A nanobody against a Hyloidea CARD domain, substitution by substitution

An arginine stood out from a helix of the target, a CARD domain-containing protein from Hyloidea, placing a positive charge beside a loop rich in leucine and valine. The starting nanobody lay across this loop and the neighbouring helices. The structures were modelled, and every effect on binding was predicted from them rather than measured.

Target sequence: MADKLEDIRPELVKCCSEALILELLDDLRRQKILSKLEVESITQASTLRAEKCRQLINTVIGKGNYSCNVLLQKIREKDPALSENLGLTV

Starting nanobody: QVQLVESGGGLVQAGGSLRLSCAASGSLGSFYRMGWYRQAPGKQRELVAAINLFGELKYADSVKGRFTLSRDNAKNTVYLQMNSLKPEDTAVYYCNVLYRTEYWGQGTQVTVSS

This is the structural model for those sequences.
Amino acid sequence: MADKLEDIRPELVKCCSEALILELLDDLRRQKILSKLEVESITQASTLRAEKCRQLINTVIGKGNYSCNVLLQKIREKDPALSENLGLTV
Amino acid sequence: QVQLVESGGGLVQAGGSLRLSCAASGSLGSFYRMGWYRQAPGKQRELVAAINLFGELKYADSVKGRFTLSRDNAKNTVYLQMNSLKPEDTAVYYCNVLYRTEYWGQGTQVTVSS
């Protein structure tokens, strides 16, 4: 799953909205994939949407394949249009 | 950047079989989604079969159980094995690949005579 997240990383960084990033952070915190400190680090690292997205992806990759799969499934649940563009649907 | 080469179409009698191939040329990482669509004259292009980044497969109801999609990652090639062909399967079959953007093949004609 980390390999697959890396493959879509450029397009995800390009297209992932700030609203989607915040929703993903909330869900990943709720599922204890991210700690409160990690969520704060991602949101406070930069004012730039693209950099928040990069930091989210970097943090999740560092947690291993299960966490990467959870992120990809959450994107599929929350943003159907982005998911279609990324081929996360069939 | 990505070129798709389709092959394997042709004329076949009802009940027969064909195997379509789609080879992707160029430098590909993992494709996001790959599959086949078809378009009969006067009809809209419809999905036949697809496989996504997770390996999830989808088939149109009209081909389920008769067609099998497979892939060879080493060759960047996807195959559509079409068995028990019917006259209603007559169409131009298009390879479709999603890798950052969508790519289409030029199409290969499949004609099933009764």
């Amino acid at each position: 799953m980390a390999d697959k997240l890396e493959d879509i990383r450029p397009e995800l960084v390009k297209c992932c909205s700030e609203a989607l990033i915040l929703e993903l952070l909330d869900d990943l915190r709720r599922q204890k994939i991210l700690s409160k400190l990690e969520v704060e680090s991602i949101t406070q690292a930069s004012t730039l949407r693209a950099e928040k997205c990069r930091q989210l992806i970097n943090t999740v990759i560092g947690k291993g394949n299960y966490s990467c799969n959870v992120l990809l499934q959450k994107i599929r649940e929350k943003d159907p249009a982005l998911s279609e563009n990324l081929g996360l649907t069939v | 950047q990505v070129q798709l080469v389709e092959s394997g179409g042709g004329l076949v009698q009802a009940g027969g079989s064909l195997r379509l191939s789609c080879a992707a040329s160029g430098s590909l990482g993992s494709f996001y989604r790959m599959g086949w669509y078809r378009q009969a004259p006067g009809k809209q292009r419809e999905l036949v079969a697809a496989i996504n980044l997770f390996g999830e497969l989808k088939y149109a109801d009209s081909v389920k159980g008769r067609f099998t999609l497979s892939r060879d990652n080493a060759k960047n090639t996807v195959y559509l094995q079409m068995n028990s062909l019917k006259p209603e399967d007559t169409a131009v079959y298009y390879c479709n690949v999603l890798y950052r953007t969508e790519y289409w093949g030029q199409g290969t004609q499949v004609t099933v005579s009764s």

Numbering ran sequentially along each chain, not by an antibody scheme. In the nanobody's CDR1, Ser30 and Tyr32 met target Asp7, and Arg33 paired with target Glu84. In CDR2, Asn52, Leu53 and Phe54 gathered around target Leu88, Glu56 paired with the target's arginine, Arg76, and Lys58 leaned on target Val90. Arg100 of CDR3 rested on target Pro10.

The first trial made p.Glu56Asn and p.Arg100Asp, and predicted binding was greatly reduced. The variant could not be placed reliably, so its contacts were unknown. Asparagine lacked the charge that had paired with target Arg76, and aspartate was much shorter than the arginine that had reached target Pro10. Either could have been responsible, and the starting design remained the current lead.

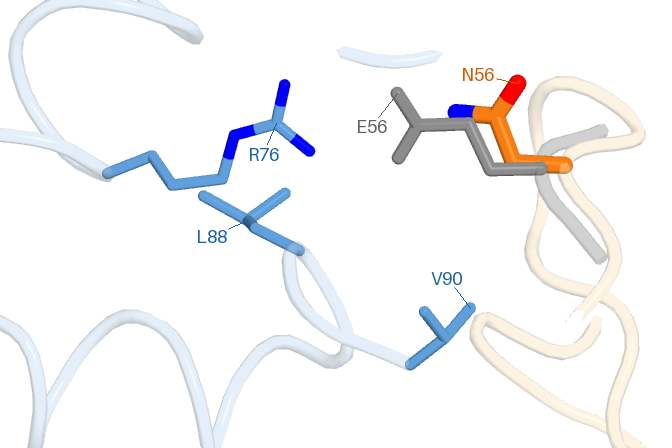
The p.Glu56Asn substitution laid onto the earlier pose near target Arg76, Leu88 and Val90, with the old side chain gray, the new one orange and target residues blue. Throughout, dashed lines are the polar contacts of just the one model drawn; the text counts only contacts that most of the models share.

The second trial, p.Tyr32Met with p.Glu56Tyr, ranked far worse. The nanobody's Tyr32 had covered target Ile8 and Leu86 and hydrogen-bonded to the backbone of target Asp7. Methionine offered neither ring nor hydroxyl, and position 56 again lost its charge. With no dependable pose, both remained plausible causes.

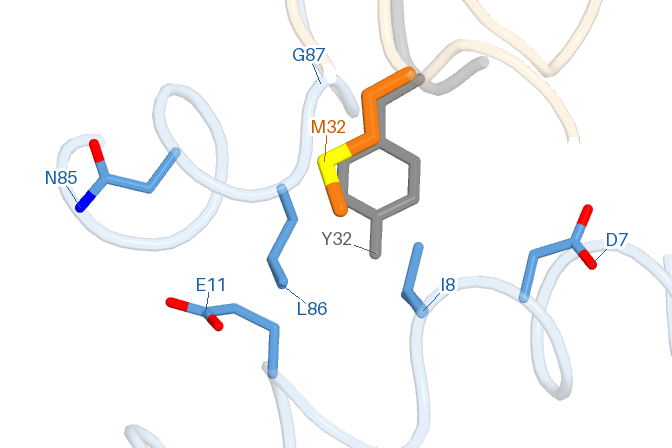
The p.Tyr32Met substitution beside target Asp7, Ile8 and Leu86.

With p.Tyr32Trp and p.Leu53Ile in the third trial, predicted binding improved, and this variant became the current lead. Trp32 still covered target Ile8 and Leu86 and hydrogen-bonded to target Asp7. Ile53 stayed against target Lys4 and Leu88 but lost leucine's backbone hydrogen bond to that lysine. The broader indole may have suited this hydrophobic patch with its polar rim, though neither substitution was tested alone.

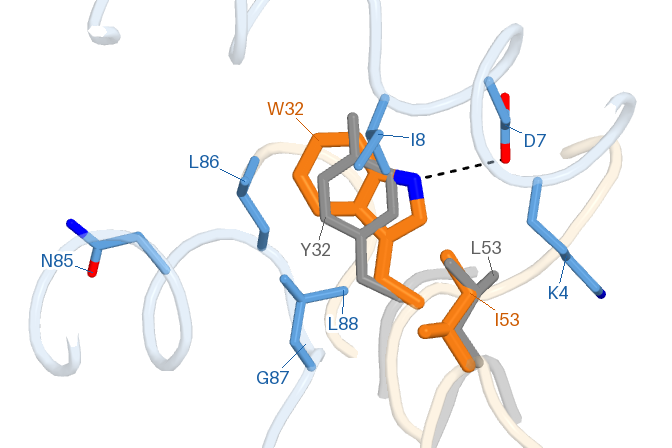
The p.Tyr32Trp and p.Leu53Ile substitutions among target Lys4, Asp7, Ile8, Leu86 and Leu88.

The fourth trial introduced p.Leu28Lys and p.Phe54Leu, and predicted affinity increased, so both were carried forward. Position 28 in CDR1 made no lasting contact before or after. Leu54 kept phenylalanine's contacts with target Met1 and Leu88 but gave up Leu72, Gln73 and Arg76. Elsewhere, Ser30 replaced Trp32 in hydrogen-bonding to target Asp7, Trp32 reached target Glu11, Asn52 met target Thr89, and Ile53 left target Leu88. The smaller leucine perhaps let the loops settle differently.

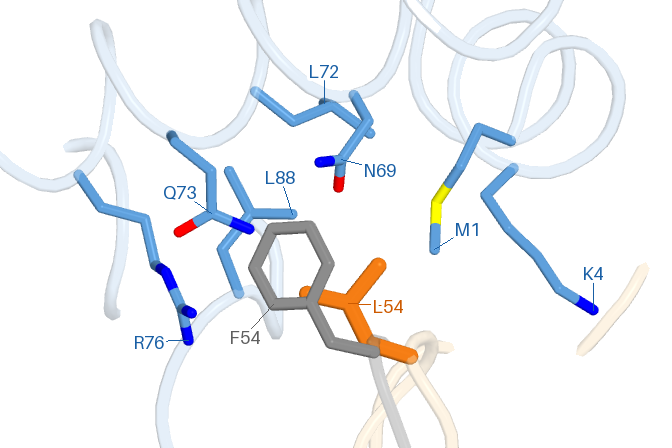
The p.Phe54Leu substitution with target Met1, Leu72, Gln73, Arg76 and Leu88.

In the fifth trial, p.Glu56Thr and p.Leu57Val gave what was expected to be a much weaker binder, and no trustworthy pose emerged. Leu57 had only grazed target Val90, whereas Glu56 had formed the salt bridge to target Arg76, making the lost carboxylate the likelier cause.

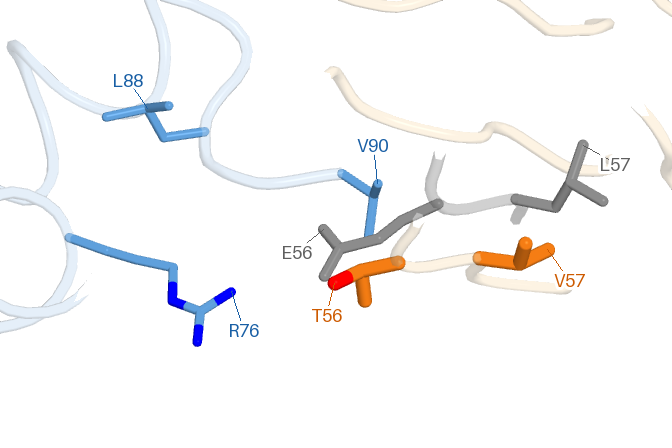
The p.Glu56Thr and p.Leu57Val substitutions near target Arg76, Leu88 and Val90.

The sixth trial combined p.Trp32Phe with p.Asn52Gln and was far inferior by the score. Its placement was too uncertain to read. Phenylalanine offered less surface for target Ile8, Glu11 and Leu86. Asn52 had hydrogen-bonded to the backbone of target Leu88, and glutamine's extra methylene may have pushed the amide out of register.

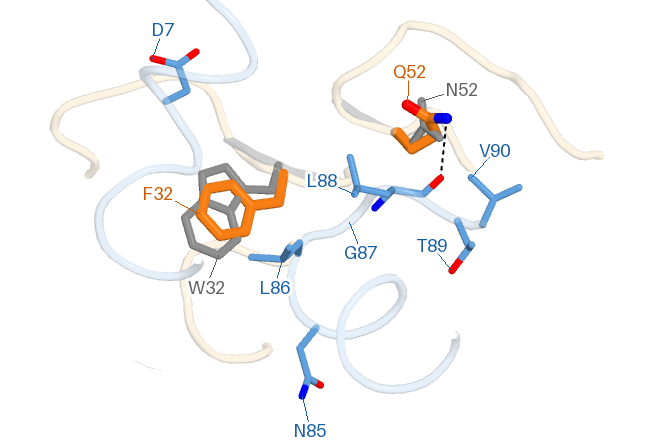
The p.Trp32Phe and p.Asn52Gln substitutions along target Leu86, Leu88, Thr89 and Val90.

After p.Arg33Tyr and p.Leu57Ile, the seventh trial, predicted affinity decreased. Arg33 had made a salt bridge with target Glu84 and hydrogen bonds to the target backbone at Glu84 and Thr89, while tyrosine merely brushed target Thr89 and Val90. Ile57 made no lasting contact. Ile53 gained packing against target Gly87 and Leu88, but Ser30 lost its bond to target Asp7, and the polar losses probably weighed more.

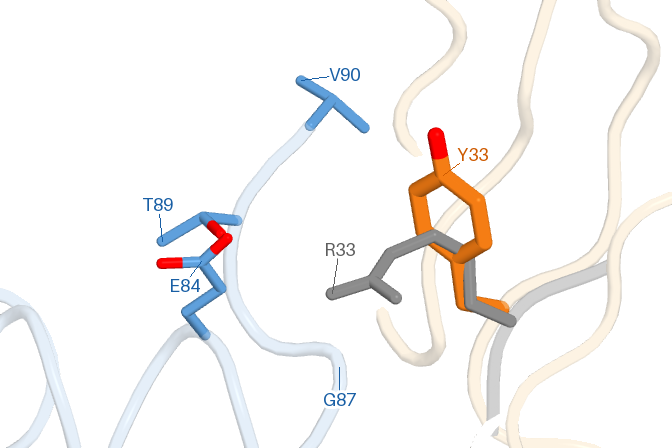
The p.Arg33Tyr substitution facing target Glu84, Thr89 and Val90.

The eighth trial brought p.Trp32Lys and p.Glu56Arg, and predicted binding was sharply reduced. Lys32 formed a salt bridge with target Glu11 and touched target Leu86 and Gly87, but no longer covered Ile8. Arg56 lay against target Arg76, putting like charges where opposite ones had been. Hydrogen bonds from Arg33 and Ile53 to the target backbone at Glu84 and Gly87 also disappeared. The new ion pair apparently could not offset all this.

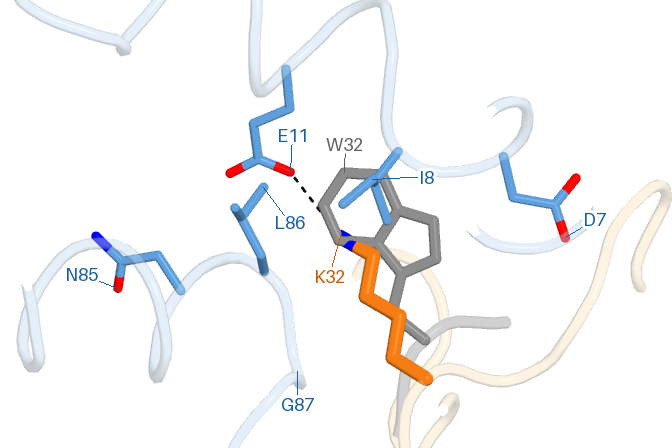
The p.Trp32Lys substitution with target Ile8, Glu11, Leu86 and Gly87.

With p.Ser30Arg and p.Arg33Met in the ninth trial, predicted binding was essentially unchanged, and the current lead stood. Arg30 replaced serine's hydrogen bond with salt bridges to target Asp3 and Asp7, although it also lay against the positive target Lys4. Met33 lost the pairing with target Glu84 and only skimmed the target loop. A gain at one position may have cancelled a loss at the other.

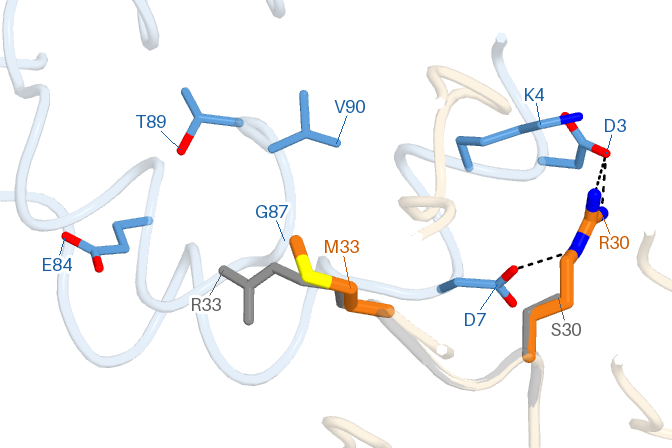
The p.Ser30Arg and p.Arg33Met substitutions with target Asp3, Lys4, Asp7 and Glu84.

The tenth trial, p.Arg33His with p.Lys58Tyr, ranked worse. Histidine, shorter than arginine and mostly neutral, failed to engage target Glu84, while Tyr58 rested on target Val90 as lysine had. Again Ile53 gained packing on the target loop and Ser30 lost its bond to target Asp7. The resemblance to the seventh trial pointed toward position 33.

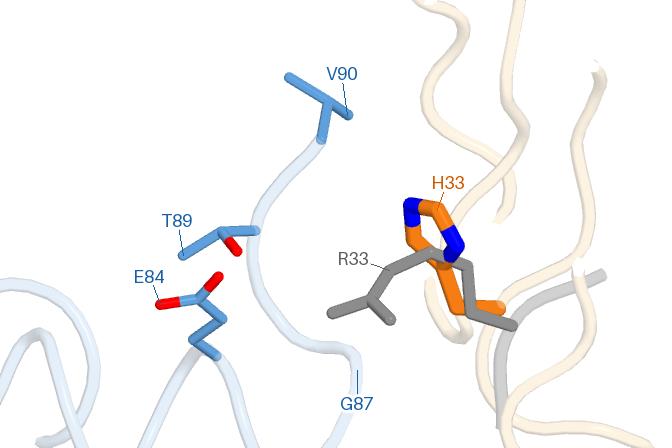
The p.Arg33His substitution near target Glu84, Gly87, Thr89 and Val90.

In the eleventh trial, p.Ser30Thr and p.Trp32Phe left predicted affinity about the same, and neither was kept. Threonine preserved the hydrogen bond to target Asp7, and phenylalanine covered target Ile8, Glu11 and Leu86 as tryptophan had. The nanobody's Leu98 picked up target Asn85, while Ile53 left target Lys4. Since phenylalanine was tolerated here, Gln52 became the stronger suspect in the sixth trial.

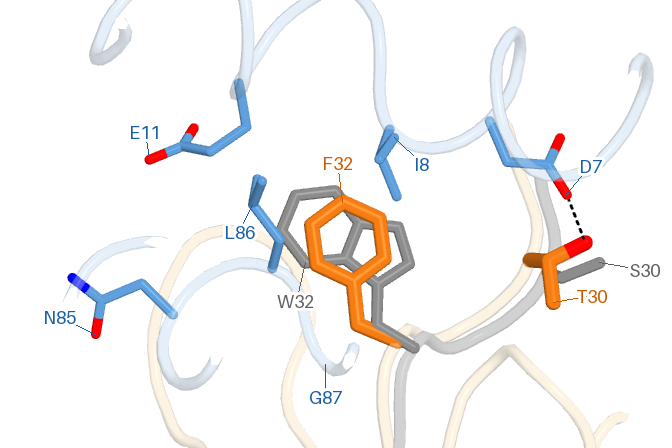
The p.Ser30Thr and p.Trp32Phe substitutions beside target Asp7, Ile8, Glu11 and Leu86.

The twelfth trial made p.Ile53Leu and p.Thr101Gly and was superior by the score, becoming the current lead. The restored Leu53 kept isoleucine's contact with target Lys4 and its main-chain hydrogen bond to target Gly87, and also reached target Ile8. Branching farther from the backbone may have helped it fit. Position 101 in CDR3 had no persistent contact either way, although an indirect effect of glycine could not be excluded.

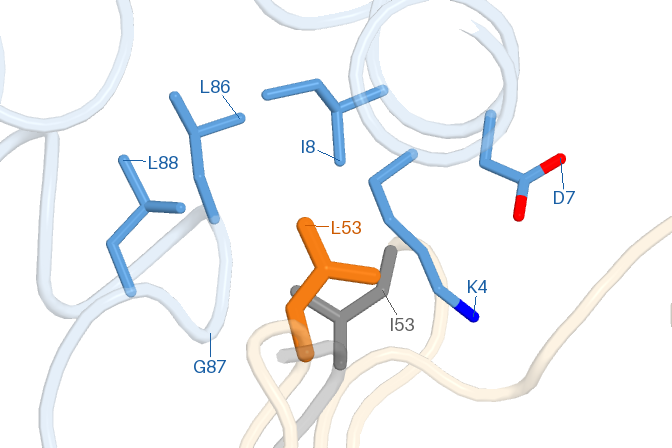
The p.Ile53Leu substitution among target Lys4, Ile8 and Gly87.

For the thirteenth trial, p.Leu53Glu with p.Leu54Val, predicted affinity decreased steeply. Glu53 paired with target Lys4, but sat near the negative target Asp7 and lost leucine's packing and main-chain bond. Val54 no longer held target Met1 and Leu88. Despite some new contacts elsewhere, Arg33 lost its salt bridge and Asn52 its bond to target Leu88, suggesting that the leucines helped seat their neighbours.

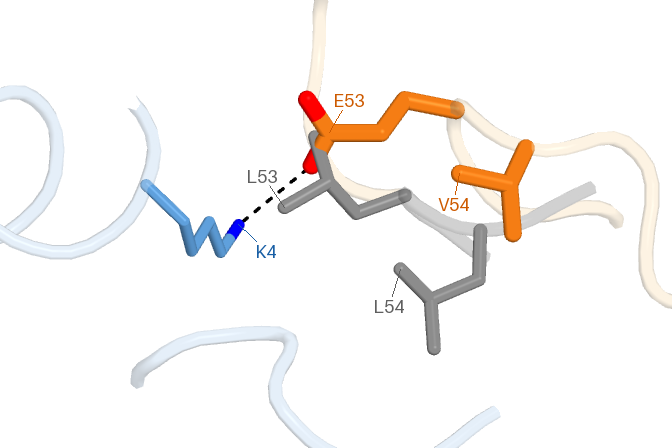
The p.Leu53Glu and p.Leu54Val substitutions near target Lys4, with the old binder laid onto the new pose.

The fourteenth trial paired p.Ser30Leu with p.Arg100Asn, and predicted binding was reduced. In the current lead, Ser30 hydrogen-bonded to target Lys4 and, through its backbone, to target Asp7. Leucine, having no hydroxyl, kept only the backbone bond. Asn100 gave up the contact with target Pro10 and scarcely reached target Glu11. Either loss could have mattered.

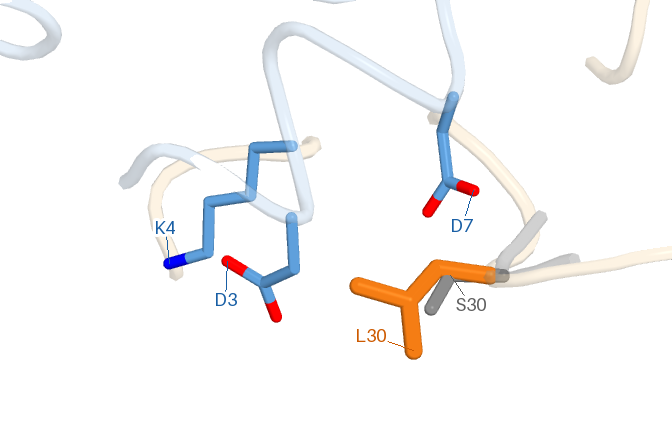
The p.Ser30Leu substitution beside target Asp3, Lys4 and Asp7.

With p.Gly29Asn and p.Leu54Ala, the fifteenth trial ranked far worse. Position 29 in CDR1 only grazed target Asp7 in either form. Ala54 lost target Leu88 and hardly met Met1. Although Arg33 gained contact with target Val90, the hydrogen bonds from Asn52 and Leu53 to the target loop vanished. A methyl group was probably too small to support CDR2, though replacing glycine might also have strained CDR1.

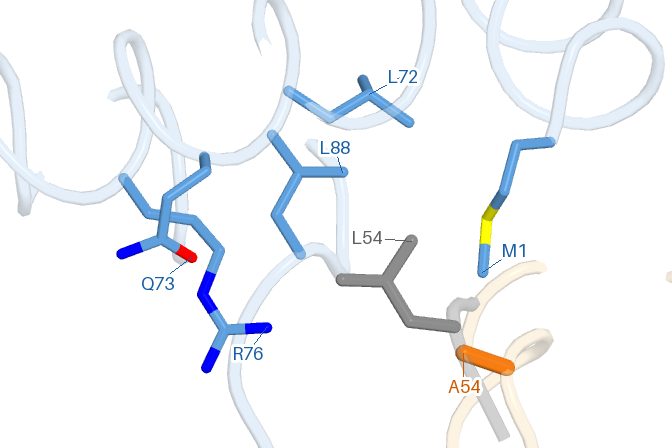
The p.Leu54Ala substitution with target Met1, Leu72, Arg76 and Leu88.

In the sixteenth trial, p.Leu53Asp and p.Leu54Ser produced a variant expected to be a far weaker binder. Asp53 formed a salt bridge with target Lys4 but lost target Ile8 and Gly87, and the small, polar Ser54 found no steady partner. As in the thirteenth trial, new contacts appeared elsewhere while the Arg33 salt bridge and Asn52 hydrogen bond disappeared. Charge pairing again seemed a poor exchange for hydrophobic packing.

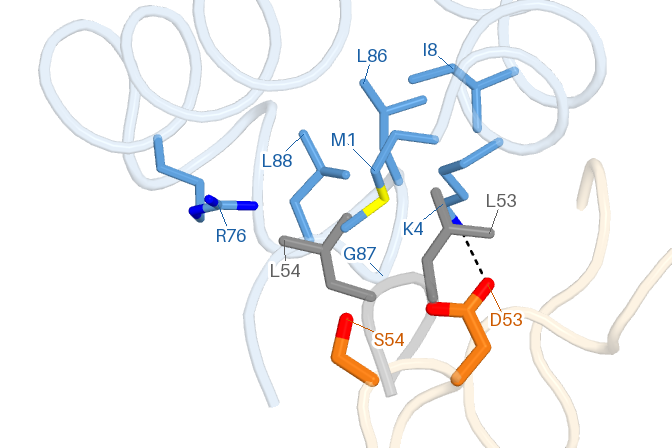
The p.Leu53Asp and p.Leu54Ser substitutions among target Met1, Lys4, Ile8, Gly87 and Leu88.

The best design overall came from the twelfth trial and carried p.Leu28Lys, p.Tyr32Trp, p.Phe54Leu and p.Thr101Gly, with position 53 back at leucine. It ranked far better than the start, and its interface was predicted with moderate confidence.

Final nanobody: QVQLVESGGGLVQAGGSLRLSCAASGSKGSFWRMGWYRQAPGKQRELVAAINLLGELKYADSVKGRFTLSRDNAKNTVYLQMNSLKPEDTAVYYCNVLYRGEYWGQGTQVTVSS

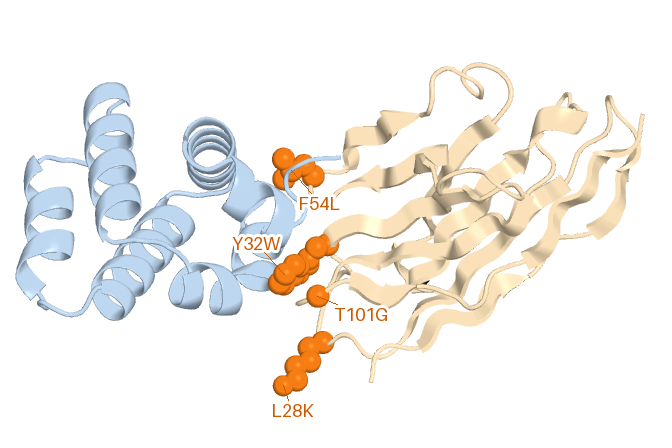
The whole final complex, with the target pale blue, the binder pale orange and side chains that differ from the start as orange spheres.

Although substitutions always came in pairs, the predictions as a whole favored a hydrophobic centre flanked by matched charges. The centre was an aromatic residue at nanobody position 32 over target Ile8 and Leu86, with leucines at 53 and 54 against target Lys4, Ile8, Met1 and Leu88. Around it, they favored Glu56 opposite target Arg76, Arg33 opposite target Glu84, the short amide of Asn52 at the backbone of target Leu88, and a hydrogen-bonding side chain at position 30. They disfavored variants that neutralized or reversed the charge at 56, lost the ring at 32, lengthened 52, removed Arg33 without a compensating gain, or combined an acid at 53 with a smaller residue at 54.